A glutamate on one of the target's strands sits where two loops of the starting binder converge, with a leucine resting against it and a lysine pairing with its charge. The target is a PPC domain-containing protein from Chloroflexota, possibly just one domain of it, and the binder is a nanobody of 126 residues. All structures and binding effects here are computed by a model, not measured.

Target sequence: MREQIIYHLFGPNDLLIDTIQKIAFDNKIKKAVVLSFIGSAKKVSLSNLKDSKDKPEKSQISLEGTFEIISMTGHIIPVTGNKIRVHMHITLAKEDGSVFGGHLDEAILYTGGYLFLKVLEEF

Starting nanobody: QVQLQESGGGLVAAGGSLRLSCAASGNDIRLYAVGWYRQAPGKERELVASIASGGNINYADSVKGRFTISRDNAKNTVYLAMASLKPEDTAVYYCAARLKTDDEDKVLNEEAYKYWGQGTQVTVSS

Here is the predicted structure of the unmutated complex.
Amino acid sequence: MREQIIYHLFGPNDLLIDTIQKIAFDNKIKKAVVLSFIGSAKKVSLSNLKDSKDKPEKSQISLEGTFEIISMTGHIIPVTGNKIRVHMHITLAKEDGSVFGGHLDEAILYTGGYLFLKVLEEF
Amino acid sequence: QVQLQESGGGLVAAGGSLRLSCAASGNDIRLYAVGWYRQAPGKERELVASIASGGNINYADSVKGRFTISRDNAKNTVYLAMASLKPEDTAVYYCAARLKTDDEDKVLNEEAYKYWGQGTQVTVSS
Repeated sequence: MREQIIYHLFGPNDLLIDTIQKIAFDNKIKKAVVLSFIGSAKKVSLSNLKDSKDKPEKSQISLEGTFEIISMTGHIIPVTGNKIRVHMHITLAKEDGSVFGGHLDEAILYTGGYLFLKVLEEF
Repeated sequence: QVQLQESGGGLVAAGGSLRLSCAASGNDIRLYAVGWYRQAPGKERELVASIASGGNINYADSVKGRFTISRDNAKNTVYLAMASLKPEDTAVYYCAARLKTDDEDKVLNEEAYKYWGQGTQVTVSS
């Protein structure tokens, strides 16, 4: 297995998830893991589990502000139909240091960010 | 929360073209998956086109090659360009949105779309 680390510099106003999907498409990535992401966001959309008495469900929220991105963990994996899934969870901090996060659906970056992505491709 | 306003409907001769606009306000449309639906008299509402995560686009078979969905992020607007129009394209066209997700099957599910415009009439004359 040949290992590859991809570095990508995000700019202001970039989409976080859509850009990672483009990176995966352009580099023909089927499996990868996030090594590190540091950046900031001005808008974020999250899906979090909610307590439903009948069954687990998710609620989606979008938030606007100025957020430090403390961490993002996640992966790229193959799914049915010869497609990939970009699956990320994120932790963000507000100006006062309070922390929130969850399953990341999308973010719009504020100052940008720095992504290191390790490709796990078998030949 | 996002509000959606359609425009661009009207009367057009068969073989003609129209471009529908779905202007979004209250939030950034890039956070949303957007679908165009239509409902003809006496028929069920059907998905015509959608644009979702990663720019993934889907079309109904009946409109492939004739309709094009696109997004202008600077204008916070999603378009449906309709060409080679047929009388059977006559319907009320609705713009609908939901927050993006990594589950593409939900993007096609009408019940998952929480935000809807009021609709715009397209009439294609023979």

Numbering runs sequentially along each chain and follows no antibody scheme. That glutamate is target Glu106, and its partners are binder Leu31 in CDR1 and Lys100 in CDR3. Further along CDR3, Asp102 and Glu104 form salt bridges with target Arg85 and Lys83, while the CDR2 backbone reaches a target helix at Asp18 and Gln21. Each candidate is made from the running best, initially this design.

The Leu99Met and Lys100Tyr variant is evaluated first, and the predicted verdict is strongly detrimental. In the starting CDR3, Leu99 lies against target Gln60, Ile61 and Ser62, while Lys100 pairs with target Asp18 and Glu106. The model cannot place the variant reliably. Losing a positive charge between acidic residues is a plausible cause, although the substitutions are not tested separately.

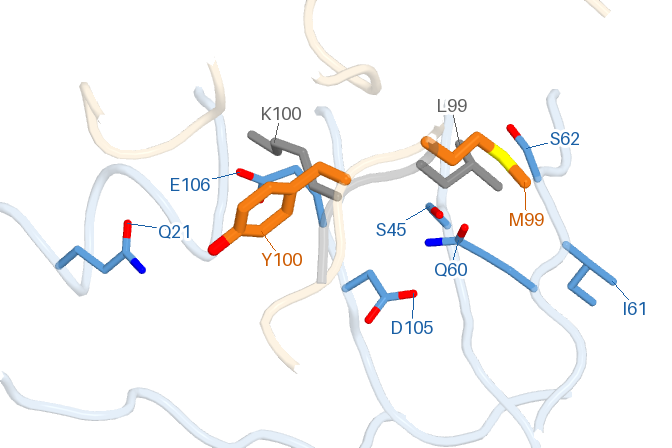
Lys100Tyr and Leu99Met, with old side chains in gray, new ones in orange, and target residues including Gln60, Ser62 and Glu106 in blue. These views use one predicted model apiece and draw its polar contacts as dashes; the text goes by what most predictions agree on, which may be fewer bonds.

Ala52Met and Gly55Val on the binder: predicted binding is up against the running best. In CDR2, Gly55 only grazes target Asp18, whereas valine settles against Gln21 and Phe25 on the helix. Binder Gly54 loses its backbone hydrogen bonds, but Ser53 now bonds to target Gln21 and framework Arg71 pairs with target Asp18. Covering the phenylalanine with a hydrophobic side chain probably helps. Position 52 makes no lasting contact either way, though it could act indirectly. Both substitutions are carried forward.

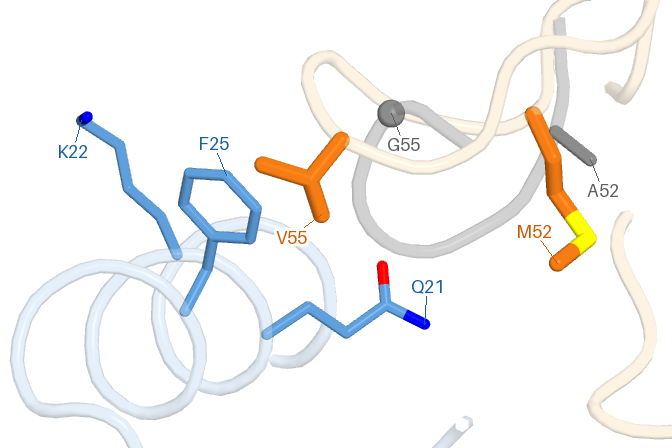
Gly55Val and Ala52Met with target Gln21, Lys22 and Phe25, the old binder overlaid on the new pose.

Arg30Met with Leu31Arg is expected to weaken binding severely. In CDR1, Arg30 hydrogen-bonds to target Asn13 and touches Leu15, while Leu31 nestles among target Lys43, Glu106 and Ile108. No dependable pose emerges for the variant. Arginine at 31 may be a poor fit because it brings positive charge to a partly hydrophobic patch beside a lysine.

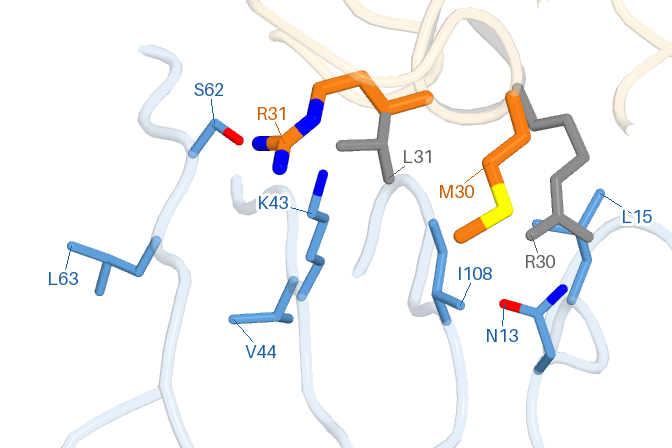
Leu31Arg and Arg30Met overlaid on the earlier pose, near target Asn13, Leu15, Lys43 and Ile108.

Val55Tyr and Leu99Ile give a binder predicted to be on par with the running best. Tyr55 keeps the contact with target Phe25 and trades Gln21 for packing and a hydrogen bond with Lys22. Ile99 still meets target Gln60 and adds target Asp105, while binder Lys100 loses its backbone bond to Gln60. Both positions seem to tolerate these alternative packing side chains, but neither substitution is kept.

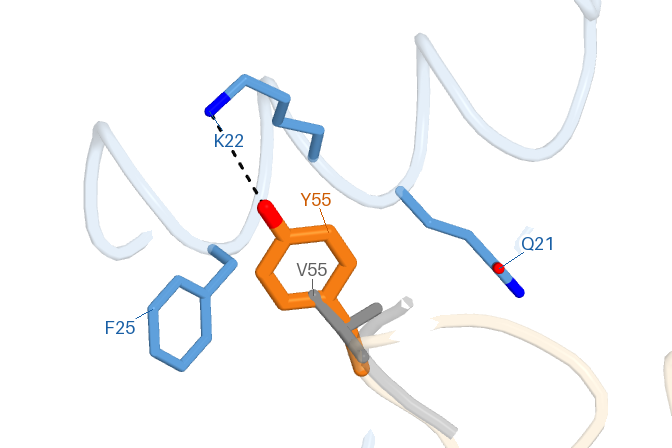
Val55Tyr beside target Gln21, Lys22 and Phe25.

The binder is next modified through Leu99Met and Lys100Asn, and its computed affinity falls. Methionine spreads beyond target Gln60 to Ser45, Ile61 and Ser62. Asn100, however, merely rests on target Asp105, giving up the lysine's salt bridge to Glu106, and binder Arg71 parts from target Asp18. The broader packing apparently fails to repay the lost charge pairs.

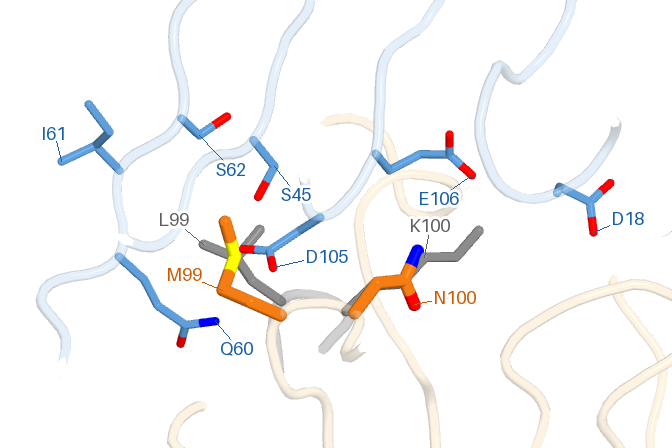
Lys100Asn and Leu99Met near target Asp18, Gln60, Asp105 and Glu106.

Given Lys100His and Asp102His, the model expects greatly diminished binding. These CDR3 positions normally hold complementary charges, Lys100 facing target Glu106 and Asp102 facing target Arg85, with a further hydrogen bond to His103. Histidine is mostly neutral and is unlikely to replace either salt bridge. That remains an inference, since the variant has no trustworthy pose.

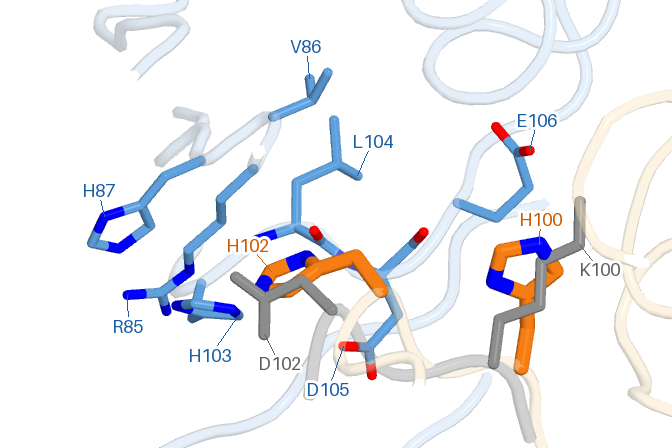
Asp102His and Lys100His near target Arg85, His87, His103 and Glu106.

For the Leu31Tyr and Gly54Glu variant, the computed verdict is beneficial. Tyr31 retains the leucine's contacts with target Lys43, Glu106 and Ile108 and extends to Leu15 and Ser45. It also hydrogen-bonds to target Ser62 and the backbone of Val44 and Ser45. Glu54 in CDR2 lands near the like charge of target Asp18, and binder Arg30 loses its bond to target Asn13. The ring's fuller fit looks the likelier source of the gain, though it is not isolated. Both substitutions join the running best.

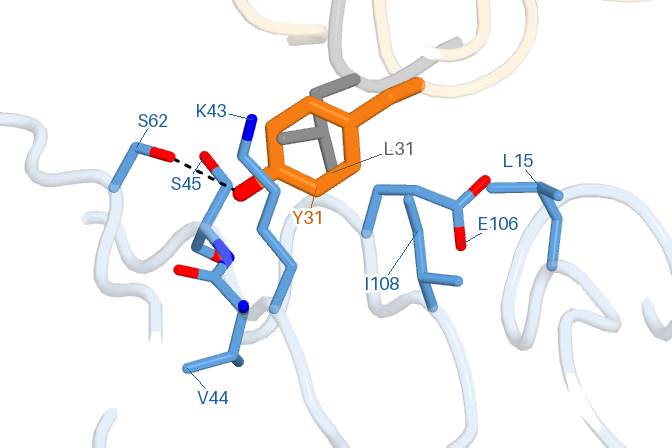
Leu31Tyr among target Leu15, Lys43, Val44, Ser45, Ser62, Glu106 and Ile108.

With Ile29Val and Tyr31Phe on the binder, modelled binding is down against the running best. Phenylalanine stays in the patch formed by target Lys43, Ser45, Glu106 and Ile108, but lacks the tyrosine's hydrogen bonds and its contact with Leu15. Position 29 has no stable target contact before or after, though it may support the shape of CDR1. The contacts do not settle which substitution is responsible.

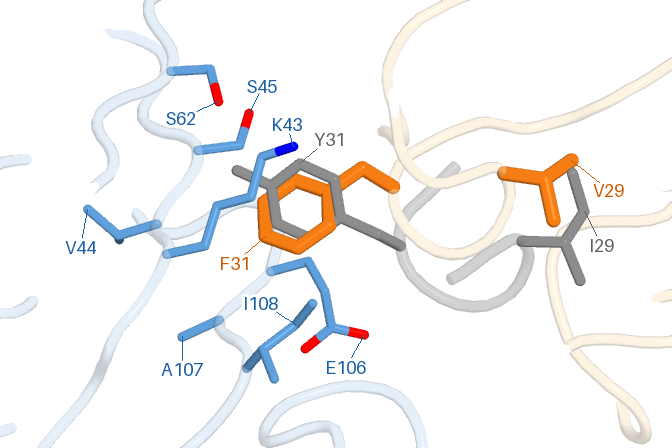
Tyr31Phe and Ile29Val near target Lys43, Val44, Ser45 and Ile108.

Arg30Tyr together with Leu99Ser is expected to weaken binding sharply. Tyr30 stays on target Leu15 and bonds to its backbone, but the small, polar Ser99 gives up the packing against target Gln60 and Ser62. The binder shifts, and its Tyr31 loses hold of target Lys43 and the Val44 backbone. New hydrogen bonds to target Asn13 and Lys43 seem a poor exchange for the original seating.

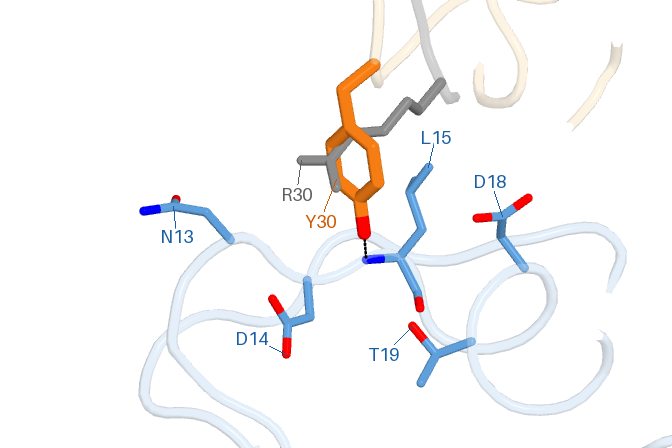
Arg30Tyr near target Asn13, Asp14, Leu15 and Asp18.

Arg30Leu and Tyr31Phe in the binder: likely level with the running best, by the model's estimate. Leu30 lies across target Leu15 and Ile108, a natural hydrophobic match, and Phe31 packs without the tyrosine's hydrogen bonds. The pose moves, letting binder Asp28 pair with target Lys43 and binder Tyr32 bond to target Gln60. The hydroxyl at 31 thus appears dispensable in some settings. The running best is unchanged.

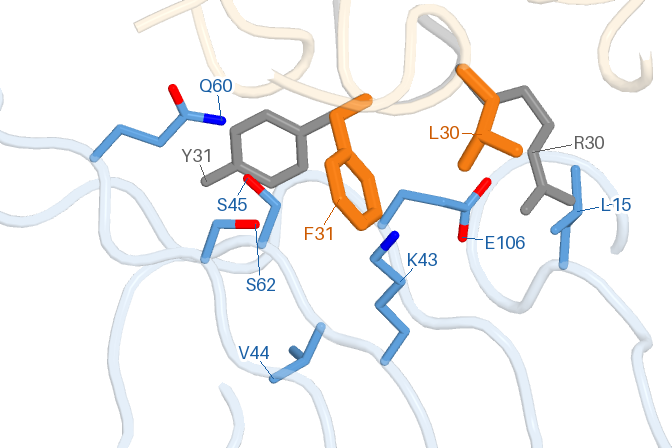
Tyr31Phe and Arg30Leu near target Leu15, Lys43, Ser45 and Glu106, the old binder overlaid on the new pose.

When Arg30Tyr and Tyr32Met modify the binder, its predicted affinity falls steeply. Tyr30 contacts target Leu15 and Ile108, while Met32 loses even the light touch that Tyr32 has on target Lys43. Between them, binder Tyr31 lets go of target Leu15 and Ser62. This second poor showing for Tyr30 suggests that a bulky ring there disturbs its neighbor, although each case includes another substitution.

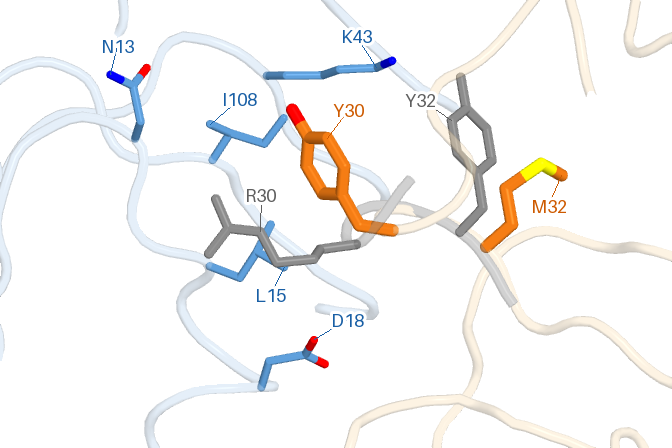
Arg30Tyr and Tyr32Met near target Leu15, Lys43 and Ile108.

Given Tyr31Ser and Arg98Lys, the model would expect binding to be much diminished. Serine is too small to cover the surface that Tyr31 occupies between target Lys43, Glu106 and Ile108. In CDR3, the shorter lysine may also miss the hydrogen bond that Arg98 makes to target Gln60. The variant's placement is too uncertain to confirm either idea.

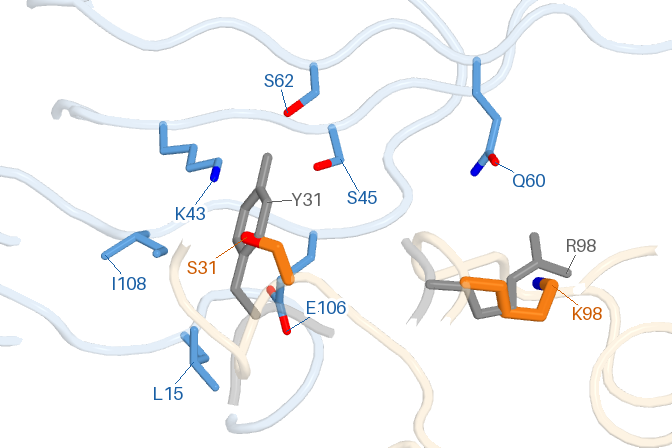
Tyr31Ser and Arg98Lys near target Lys43, Gln60, Glu106 and Ile108.

The candidate carrying Tyr31Asp and Asp102Gly is judged highly detrimental to predicted binding. Aspartate at 31 removes the ring and would put a negative charge near target Glu106. Glycine at 102 removes the carboxylate that pairs with target Arg85. With no credible pose to inspect, this candidate alone cannot apportion the loss.

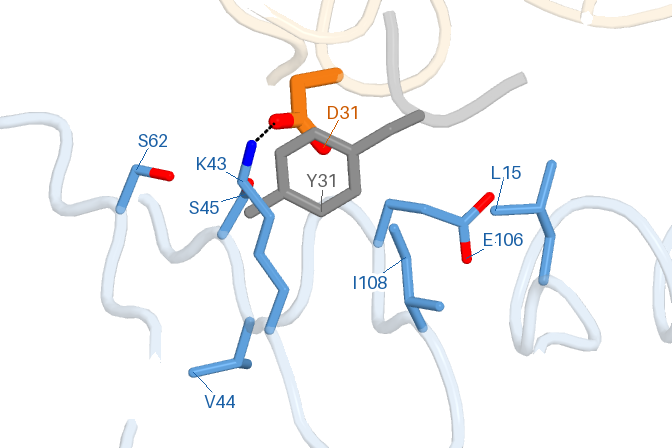
Tyr31Asp among target Lys43, Ser45, Ser62, Glu106 and Ile108.

Tyr31Gln and Lys100Arg on the binder: computed binding is far below the running best. Glutamine can form hydrogen bonds but lacks the broad, flat face that tyrosine lays on the target strands. Arginine keeps the charge that Lys100 offers target Asp18 and Glu106, though in a bulkier shape. The model finds no convincing arrangement, which fits the other polar, nonaromatic replacements at 31 without clearing the arginine.

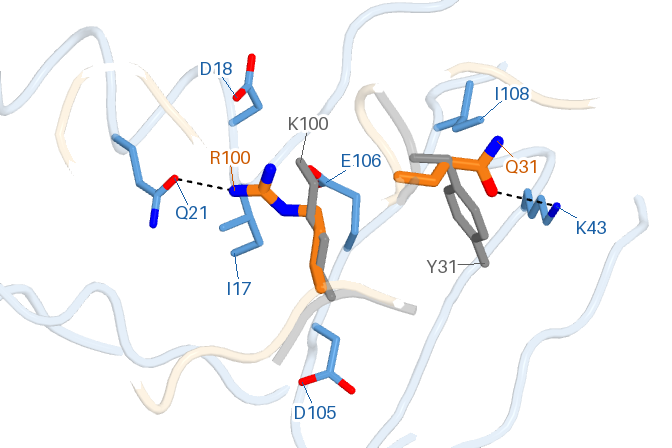
Tyr31Gln and Lys100Arg near target Asp18, Lys43, Glu106 and Ile108.

Arg30Ile with Asp102Gly is expected to leave binding about as it is. Ile30 reaches past target Leu15 to Glu106 and Ile108. Gly102 gives up the links to target Arg85 and His103 but makes a backbone hydrogen bond with Val86, and in the shifted pose binder Asp28 pairs with target Lys43. Since Gly102 can be accommodated, Tyr31Asp is the likelier cause of their earlier joint loss. Neither substitution is retained.

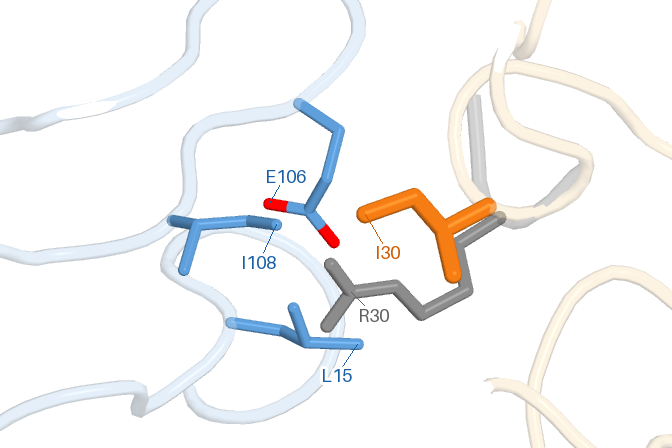
Arg30Ile with target Leu15, Glu106 and Ile108, the old binder overlaid on the new pose.

Tyr31Phe and Asp105Ser yield what is predicted to be a better binder than the running best. Phe31 sheds the tyrosine's hydrogen bonds but sits against target Lys43, Val44, Ser45, Glu106 and Ile108. In CDR3, binder Asp105 has no persistent contact, and serine only brushes target Val79, Thr80 and Lys83. The pose adjusts, pairing binder Asp28 with target Lys43 and bringing binder Arg30 onto target Ile108, albeit near that lysine's like charge. Because the earlier Phe31 candidates bring no gain, Ser105 may contribute, but its faint contacts do not explain how. Both substitutions are carried forward.

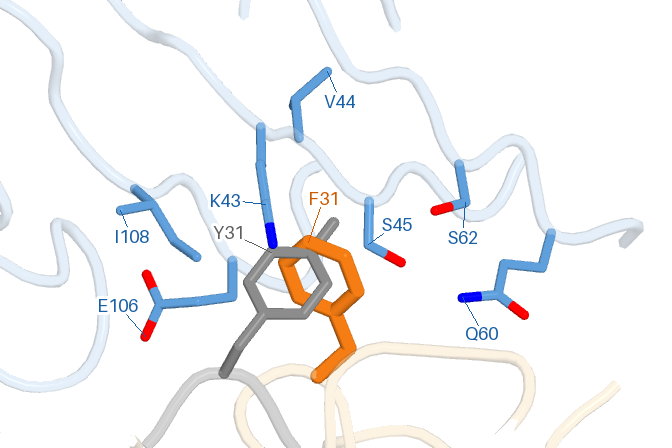
Tyr31Phe among target Lys43, Val44, Ser45, Glu106 and Ile108.

Modified through Leu99Thr and Glu104Trp, the binder drops in modelled affinity. Trp104 preserves the glutamate's packing against target Lys83 and Ile84 and its backbone pairing with Ile84. It adds contact with target Gln21 and Val86 but forfeits the other hydrogen bond to Ile84. Thr99 scarcely reaches target Gln60. Either the thinner packing at 99 or the loss of an acid near target Lys83 could account for the decline.

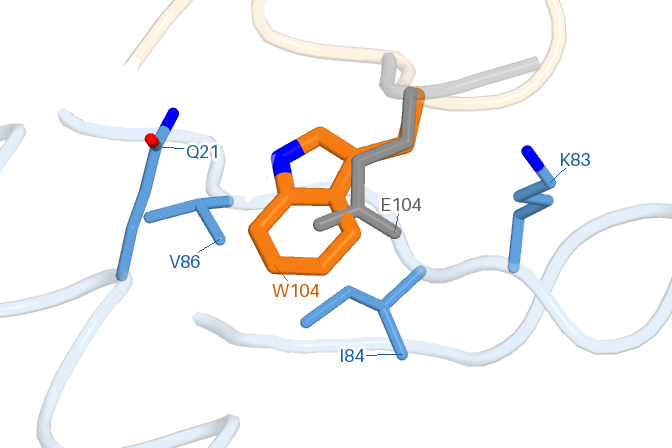
Glu104Trp beside target Gln21, Lys83, Ile84 and Val86.

Given Val55Ile and Leu99Asp, the model expects binding to diminish greatly. Ile55 holds target Gln21 and Phe25 but loses Lys22, and Asp99 still meets target Gln60. Elsewhere, the salt bridge from binder Asp28 to target Lys43 disappears. These modest changes do not fully explain so large a drop. One possibility is the cost of partly burying a carboxylate where leucine sat.

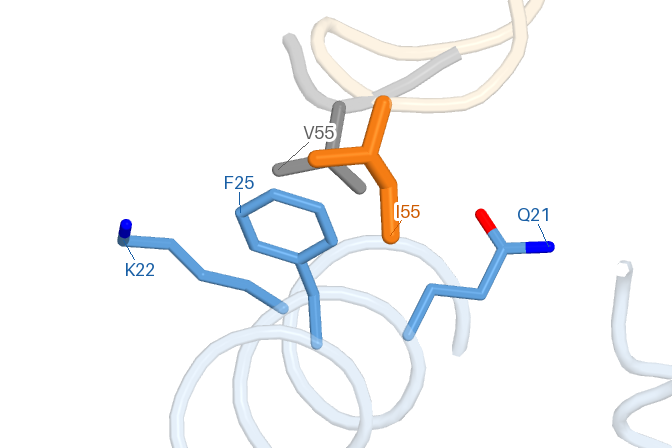
Val55Ile beside target Gln21, Lys22 and Phe25.

The best design overall is the candidate that adds Tyr31Phe and Asp105Ser. Relative to the start it carries Leu31Phe, Ala52Met, Gly54Glu, Gly55Val and Asp105Ser, and it is predicted to bind far better, with a confidently modelled interface.

Final nanobody: QVQLQESGGGLVAAGGSLRLSCAASGNDIRFYAVGWYRQAPGKERELVASIMSEVNINYADSVKGRFTISRDNAKNTVYLAMASLKPEDTAVYYCAARLKTDDESKVLNEEAYKYWGQGTQVTVSS

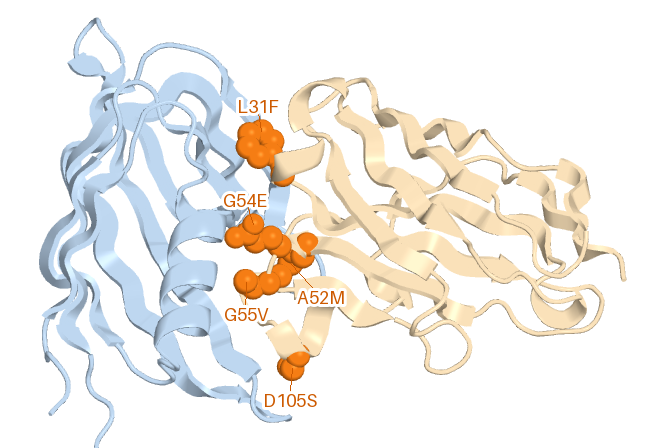
The whole final complex, with the target in pale blue, the binder in pale orange, and side chains that differ from the start as orange spheres.

The predictions favor an aromatic ring at binder position 31, lying on target Lys43, Val44, Ser45, Glu106 and Ile108. Tyrosine and phenylalanine both serve. Beside it, position 30 accepts arginine, leucine or isoleucine against target Leu15, and binder Asn27, Asp28 and Tyr32 supply polar links to target Ser62, Lys43 and Gln60, respectively. On the helix, the favored design sets Val55 against target Phe25, with Ser53 bonding to target Gln21, Glu54 pairing with target Lys22, and Arg71 with target Asp18.

In CDR3, the predictions favor leucine or isoleucine at 99 against target Gln60, and lysine at 100 between target Asp18 and Glu106. Acids at 102 and 104 suit the strand bearing target Lys83 and Arg85, although glycine can be tolerated at 102. Because substitutions come in pairs throughout, each preference is an inference. On that footing, the choices to avoid are small polar or charged residues and glutamine at 31, tyrosine at 30, short polar or acidic side chains at 99, and giving up the lysine at 100.